Student: Which surface of the target, a DUF503 domain-containing protein from Bacteria division WOR-3, does this nanobody cover?

Target: MSVGLLLLDCFVNQSRSLKDKRRIIKSMTERLRRNFNIAICEVEYQNQWQRARLAIVLVNTRWSMAQRTISRILGFFERDRRIELLNAETQKLY

Starting nanobody: EVQLVESGGGVVQPGGSLRLSCAASGFTISYFALYWYRQAAGIERELIASIMRKGAKLYVDSVKGRFTISRDNSENTMYLQMNSLRAEDTGLYYCTAIQFSKDGFDEKGDIEYWGQGTLVTVSS

Predicted structure:
Amino acid sequence: MSVGLLLLDCFVNQSRSLKDKRRIIKSMTERLRRNFNIAICEVEYQNQWQRARLAIVLVNTRWSMAQRTISRILGFFERDRRIELLNAETQKLY
Amino acid sequence: EVQLVESGGGVVQPGGSLRLSCAASGFTISYFALYWYRQAAGIERELIASIMRKGAKLYVDSVKGRFTISRDNSENTMYLQMNSLRAEDTGLYYCTAIQFSKDGFDEKGDIEYWGQGTLVTVSS
């Protein structure tokens, strides 16, 4: 069993207000929760129109499978035109 | 014929540097996420660095600050610059290219290519 942490710094390039940013982030996080075995929340920049830092925690049977899921999540973010990834970091927690 | 060919491996002393290349033929890397894996003797192959289609980079803790992944889509080639090499970096280094399925959730729709590996030995 492995537990992973994925930290993402995002630029929400089509946001024109805090309400826009929150709608876009909520849309993305709901799609991720529906399709991946993860927990996710915004952990920084909650009051900024175009920035968000997201924390994602995931569990899998092996670390190699967790890494594959992380890669797929990153691919998912890259396909979304409303969001640009500025930085991504992982940590094996367990 | 689809190929990924690693090069640049060799023997180096601790603290030294190497630059690995991964040249693709038979497909263009521009639509692919690219990865470096390494495998030490007797150990499961591990992912050490990735660079996504649009350039987002990810490193495992053991190589962060020492290794730099990059891609040159015009040359159809990925690179790994390895600095401050340690004995524990010894292993067979593989490059991988993955184009995720259209919806992003169906692994059966992924396209995945692997290279044959290039050997890196760090010893004094």
């Amino acid at each position: 069993m492995s537990v992973g942490l994925l930290l993402l710094d995002c630029f929400v390039n089509q946001s024109r207000s805090l309400k826009d940013k929150r709608r876009i982030i909520k849309s993305m996080t709901e799609r991720l929760r529906r399709n991946f075995n993860i927990a996710i929340c915004e952990v920084e920049y909650q009051n900024q129109w175009q920035r968000a830092r997201l924390a994602i925690v995931l569990v899998n049977t092996r670390w190699s499978m967790a890494q594959r899921t992380i890669s797929r999540i990153l691919g998912f973010f890259e396909r979304d035109r409303r969001i640009e990834l500025l930085n991504a970091e992982t940590q094996k927690l367990y | 014929e689809v190929q990924l060919v690693e090069s640049g491996g060799g023997v180096v002393q601790p603290g030294g540097s190497l630059r690995l290349s991964c040249a693709a033929s038979g497909f263009t890397i521009s639509y692919f996420a690219l990865y470096w894996y390494r495998q030490a003797a007797g150990i499961e192959r591990e992912l050490i660095a990735s660079i996504m289609r649009k350039g987002a980079k990810l490193y495992v803790d053991s190589v962060k600050g020492r290794f730099t992944i990059s891609r040159d889509n015009s040359e159809n080639t990925m690179y790994l610059q390895m600095n401050s090499l340690r004995a524990e970096d010894t292993g067979l280094y593989y490059c991988t290219a993955i184009q995720f399925s259209k919806d992003g959730f169906d692994e059966k729709g992924d396209i995945e290519y692997w290279g044959q590996g290039t050997l890196v030995t760090v010893s004094s």

Tutor: Mainly a helix and the neighbouring strand. All structures and outcomes here are computed, not measured. Numbering runs sequentially along each chain, not by an antibody scheme. Mutated residues are always the binder's, and the partners they touch are the target's. Each variant is made from, and compared with, the best design so far: the template.

Student: Lys54 hydrogen-bonds to target Glu78, Tyr59 grazes Thr90, and Glu112 salt-bridges Arg68. Judge the Lys54Arg, Tyr59Phe, Glu112Tyr variant: does binding drop?

Tutor: No, predicted binding holds about steady, and the template stays. Arg54 bonds to the backbone of Phe77 and Glu78, and Phe59 pairs backbones with Ala88 and Thr90, perhaps offsetting the lost salt bridge.

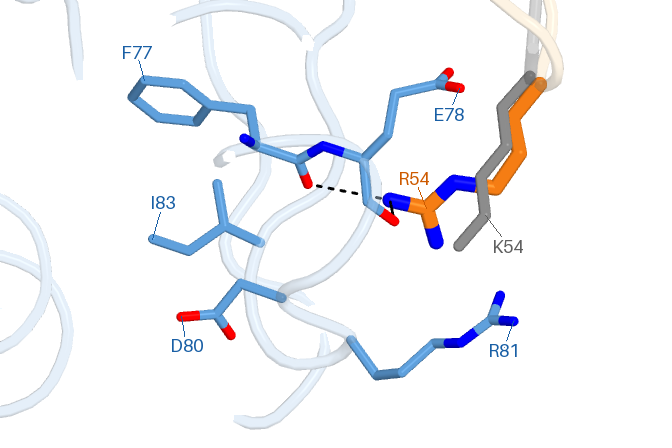
Lys54Arg, old side chain gray and new orange, beside target Phe77, Glu78 and Asp80 in blue. The close-ups each come from a single predicted structure, whose polar contacts are dashed; the description keeps to bonds found in a majority of the models.

Student: Phe100 rests against target Ser71, Arg72 and Gly75. Is binding enhanced by Phe100Val with Glu112Gln, which replaces that Arg68 partner?

Tutor: No, diminished in the prediction. Val100 loses Ser71, and Gln112 offers Arg68 only a hydrogen bond. Either the missing ring or the missing charge could matter.

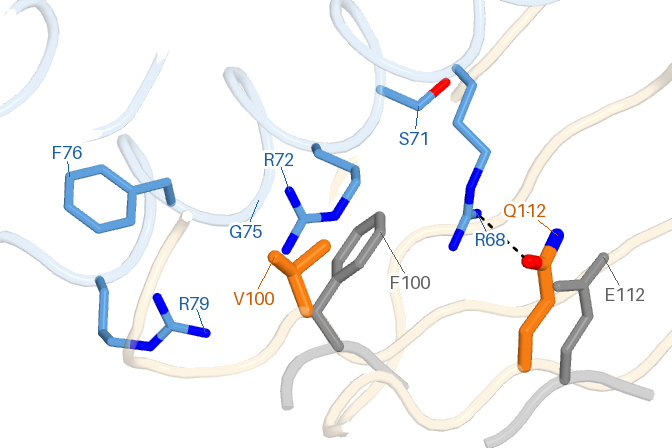
Phe100Val and Glu112Gln with target Arg68, Ser71, Arg72 and Gly75.

Student: Leu58 covers target Leu74 and Ala88 through Thr90; Gly104's backbone bonds to Arg72. How would you describe the impact of Leu58Tyr with Gly104Asp?

Tutor: Strongly negative, the prediction says. Asp104 salt-bridges Arg31 and Arg79, but the binder shifts and Tyr58 leaves Leu74. The ring may be too bulky there.

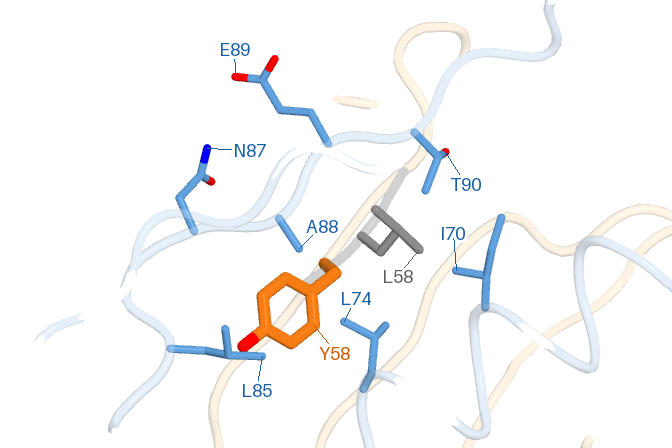
Leu58Tyr with target Leu74, Leu85 and Ala88.

Student: Gly55 grazes target Glu78, and Phe105 lies against Asn35, Phe36 and Phe76. Identify the impact of Gly55Asn, Leu58Gln and Phe105Gln.

Tutor: Predicted binding strength decreases. Asn55 adds little. Both glutamines find hydrogen bonds, but Gln58 loses Leu74 and Gln105 both phenylalanines, probably a poor exchange for hydrophobic packing.

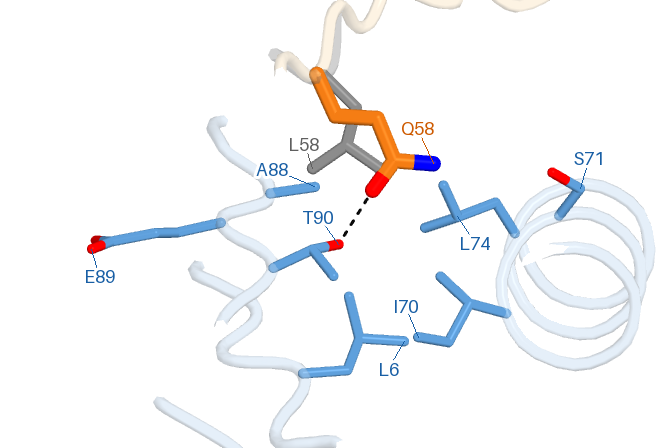
Leu58Gln with target Leu74, Ala88 and Thr90.

Student: Ala56 touches target Leu85; Asp110 salt-bridges Arg68 and Arg72. Sort Ala56Lys with Asp110Tyr: stronger binder, weaker binder, or no change?

Tutor: Weaker binder, as modelled. The pose moves, Lys56 reaches Leu86, and Tyr110 merely leans on Arg72. Losing both salt bridges plausibly contributes.

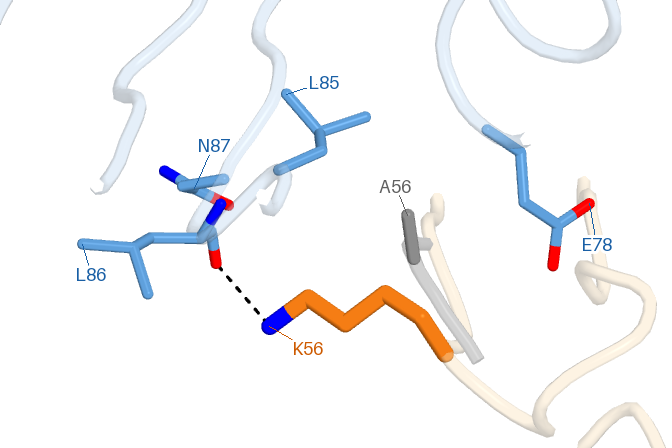
Ala56Lys with target Leu85 and Leu86.

Student: Returning to the residues covering target Leu74 and Phe36, judge Leu58Val with Phe105Met: does binding drop?

Tutor: No, it is predicted to hold roughly steady, so the template stays. Val58 keeps Ala88 and Thr90; Met105 keeps Asn35 and Phe36. Staying hydrophobic may be why they fare better than glutamines.

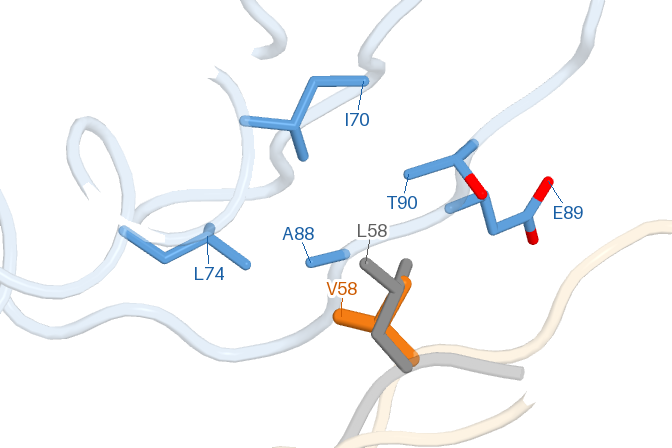
Leu58Val with target Leu74, Ala88 and Thr90.

Student: Phe100 sits on the target helix, and Gly104 bonds to its Arg72. Is binding enhanced by Phe100Tyr with Gly104Pro?

Tutor: Yes, predicted binding is enhanced, and both mutations enter the template. Tyr100 hydrogen-bonds to Ser71 while covering Gly75, Glu78 and Arg79; Pro104 meets Phe76 and Arg79. The hydroxyl may anchor the ring and proline may stiffen CDR3, but their effects cannot be separated.

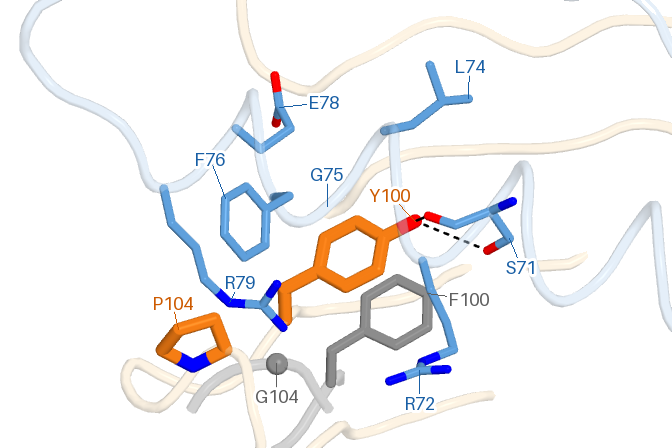
Phe100Tyr and Gly104Pro with target Ser71, Gly75, Phe76 and Arg79.

Student: Lys54 now only brushes target Glu78, and Lys57 pairs backbones with Ala88. How would you describe Lys54His with Lys57Leu?

Tutor: Strongly negative, by prediction. His54 hardly engages, Leu57 keeps the pairing, and binder Asp61 loses its bond to target Gln91. These contacts do not explain so large a fall.

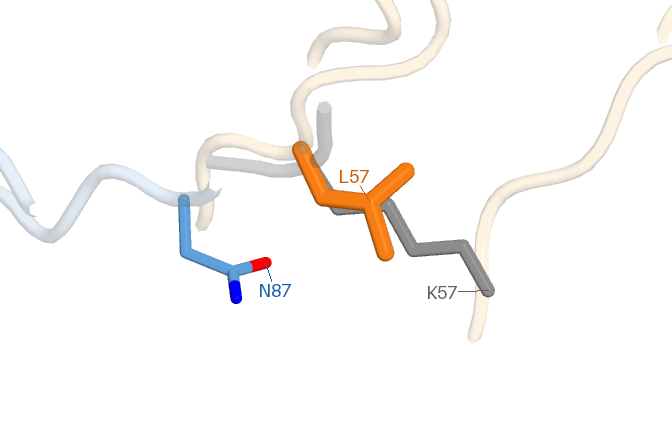
Lys57Leu with target Asn87.

Student: Arg53 salt-bridges target Glu78, and Tyr100 bonds to Ser71. Identify the impact of Arg53His with Tyr100Gln.

Tutor: Computed binding strength decreases. His53 retains only a backbone bond to Glu78. Gln100 still reaches Ser71's backbone but uncovers Gly75 and Glu78, suggesting that hydrogen bonding cannot replace the ring.

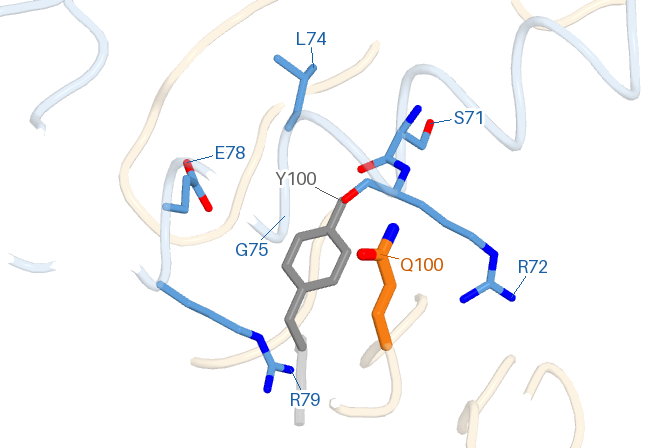
Tyr100Gln with target Ser71, Gly75 and Glu78.

Student: Tyr35 bonds to target Ser71 and touches Leu74; Glu107 salt-bridges Arg68 and Arg72. Sort Tyr35Lys with Glu107Asp: stronger, weaker, or no change?

Tutor: Weaker, as predicted. Lys35 scarcely reaches Ser71, and Asp107 bridges only Arg68. Lost aromatic packing and the acid's shorter reach could both contribute.

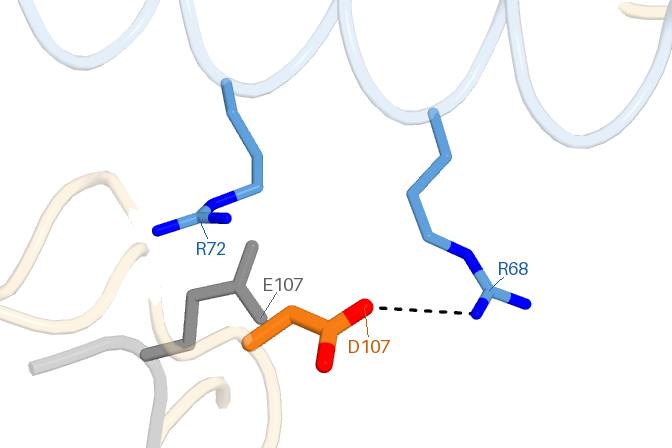
Glu107Asp with target Arg68 and Arg72.

Student: Arg53 holds target Glu78, Leu58 covers Leu74, and Tyr100 spans the helix. Judge Arg53Gln, Leu58Ala and Tyr100Ala together: does binding drop?

Tutor: Yes, predicted binding drops sharply. No reliable placement emerges, so new contacts cannot be read. Two alanines probably remove too much packing surface.

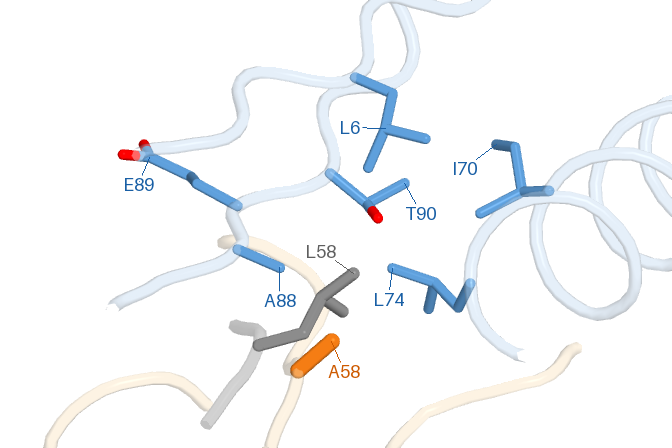
Leu58Ala with target Leu74, Ala88 and Thr90.

Student: Is binding enhanced by Arg53Lys with Tyr100Thr, again replacing partners of target Glu78 and Ser71?

Tutor: No, diminished in the model. Lys53 touches Glu78 without a salt bridge, and Thr100 bonds to Arg79 but abandons Ser71 and Gly75. Again, the ring seems hard to replace.

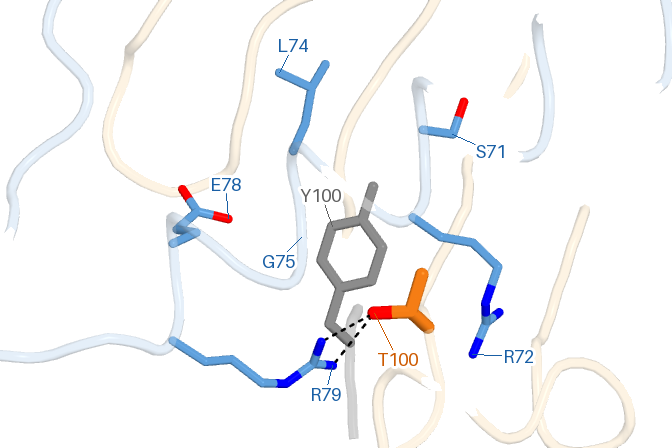
Tyr100Thr with target Ser71, Gly75 and Arg79.

Student: Met52 lies against target Leu74 and Glu78; Glu112 still bridges Arg68. How would you describe Met52Leu with Glu112Ala?

Tutor: Negative, most likely, going by the prediction. Leu52 keeps both partners, whereas Ala112 has no lasting contact. Suspicion falls on the alanine, though its effect is not isolated.

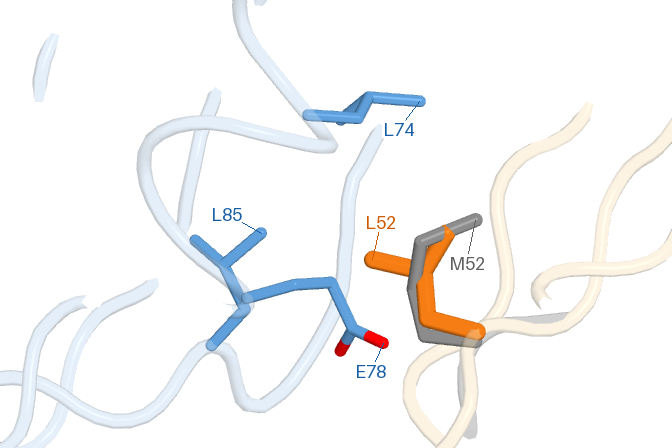
Met52Leu with target Leu74, Glu78 and Leu85.

Student: Identify the impact of Met52Lys, beside target Leu74, with Glu107Arg, which replaces the bridge to Arg68 and Arg72.

Tutor: Predicted binding strength decreases greatly, with no dependable pose. Lysine would put charge against a hydrophobic patch, and Arg107 would probably repel the target's arginines.

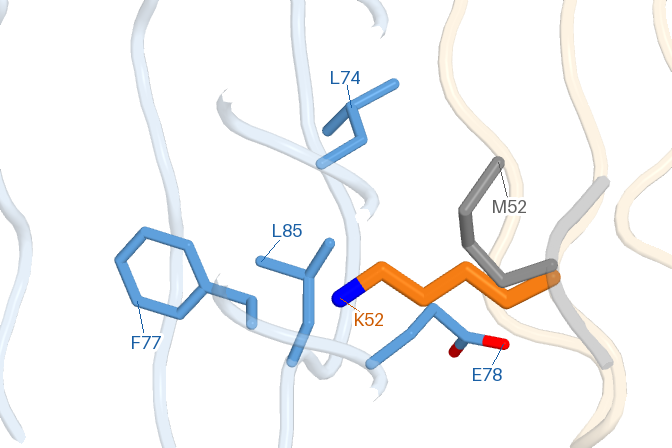
Met52Lys laid onto the template's pose, with target Leu74, Glu78 and Leu85.

Student: Ala56 contacts target Leu85 and Leu86, while Lys102 skims Arg79. Sort Ala56Gly with Lys102Pro: stronger, weaker, or no change?

Tutor: Stronger, as computed, and both join the template. Neither new residue touches much, although binder Arg53 engages target Glu78 more fully. The contacts leave the gain largely unexplained; loop shape may be responsible.

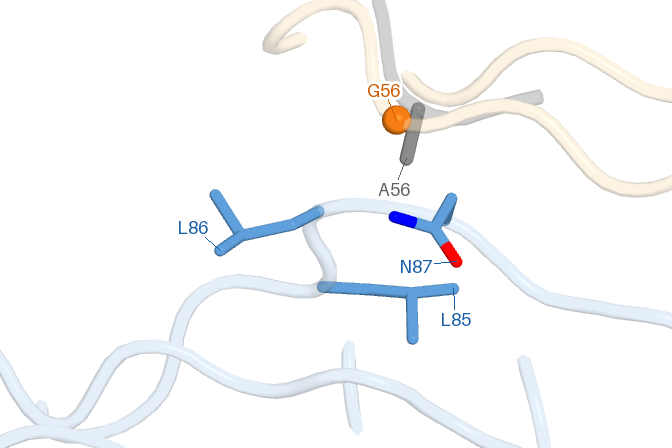
Ala56Gly with target Leu85, Leu86 and Asn87.

Student: Tyr59 now pairs backbones with target Ala88 and Thr90, and Glu107 bridges both arginines. Judge Tyr59Leu with Glu107Thr: does binding drop?

Tutor: Yes, it is expected to drop. Leu59 only skims the strand, Thr107 has no steady partner, and binder Tyr35 and Tyr100 each lose a bond to target Ser71. Both the strand and helix contacts appear to loosen.

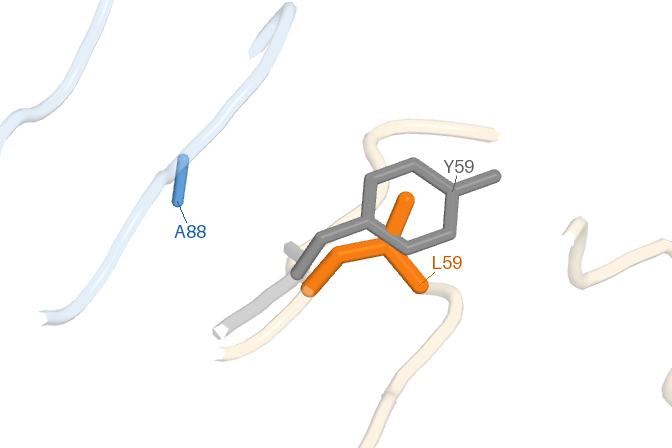
Tyr59Leu with target Ala88.

Student: Met52 touches target Leu74 and Glu78, Gly56 brushes Leu85 and Leu86, and Pro104 meets Phe76 and Arg79. Is binding enhanced by Met52Tyr, Gly56Asn and Pro104Leu?

Tutor: No, predicted binding is greatly diminished. Tyr52 bonds to Ser71, Asn56 grazes the strand, and Leu104 reaches Phe36, but the binder shifts and loses its backbone pairing with target Ala88. The added bulk may push it out of register.

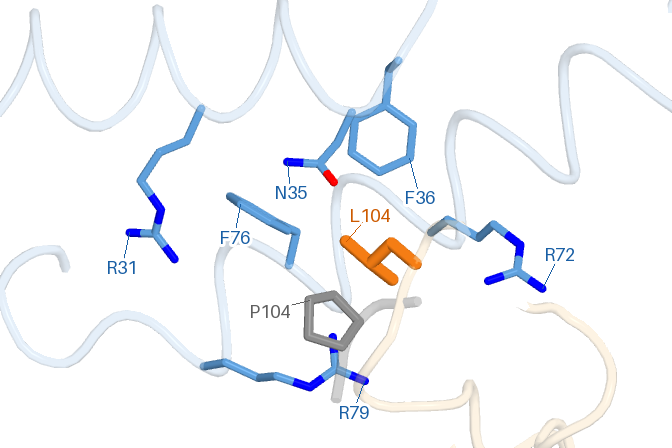
Pro104Leu with target Phe36, Phe76 and Arg79.

Student: Met52 and Arg53 both contact target Glu78, and Lys54 now rests on Glu84. How would you describe Met52Leu, Arg53Ser and Lys54Arg?

Tutor: Positive, in the prediction, and all three are kept. Leu52 adds Leu85, Ser53 hydrogen-bonds to Glu78, and Arg54 bonds to the backbone of Phe77, Glu78 and Asp80. Arginine may cap the helix end despite target Arg81's like charge nearby. Met52Leu and Lys54Arg each appear earlier without a gain, so the accompanying mutations seem to matter.

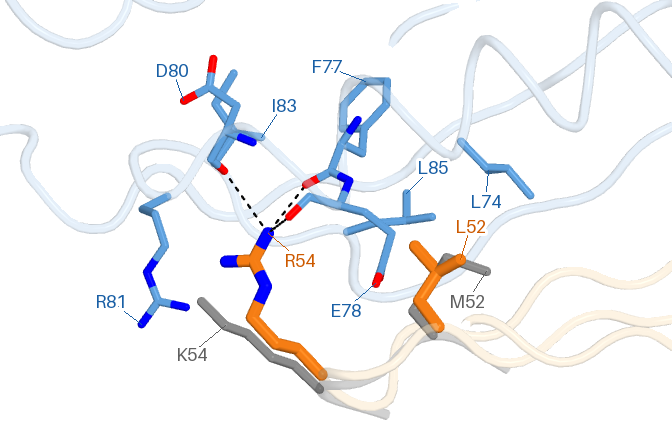
Lys54Arg and Met52Leu with target Leu74, Phe77, Glu78, Asp80 and Leu85.

Student: Which design comes out best overall?

Tutor: That variant, which has a confidently modelled interface and is predicted to bind far better than the start. It carries Met52Leu, Arg53Ser, Lys54Arg, Ala56Gly, Phe100Tyr, Lys102Pro and Gly104Pro.

Final nanobody: EVQLVESGGGVVQPGGSLRLSCAASGFTISYFALYWYRQAAGIERELIASILSRGGKLYVDSVKGRFTISRDNSENTMYLQMNSLRAEDTGLYYCTAIQYSPDPFDEKGDIEYWGQGTLVTVSS

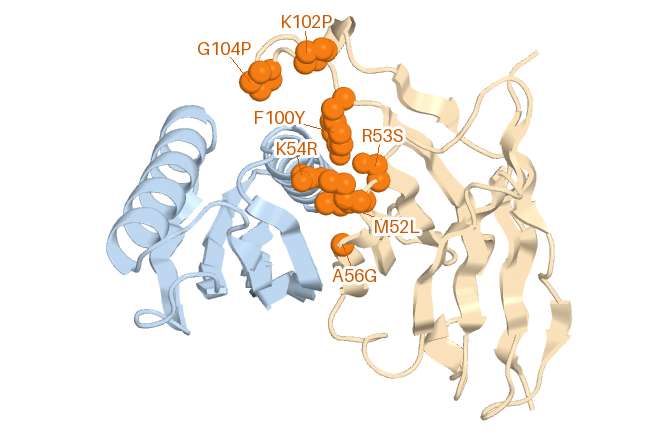
The whole final complex, target pale blue and binder pale orange, with side chains that differ from the start as orange spheres.

Student: What does this target want from a binder?

Tutor: Since the mutations come in groups, each preference is an inference. The predictions favor tyrosines at binder positions 35 and 100, lying on the helix and bonding to target Ser71, and medium hydrophobic side chains at 52 and 58 around target Leu74. Binder 57 and 59 contribute backbone pairing with the strand.

They also favor hydrogen-bond donors at binder 53 and 54 around target Glu78, a small residue at 56, prolines at 102 and 104, a hydrophobic side chain at 105, and glutamates at 107 and 112 facing target Arg72 and Arg68.

They disfavor removing either tyrosine ring, putting bulky or polar residues at binder 52 and 58, and bringing positive charge toward those two target arginines.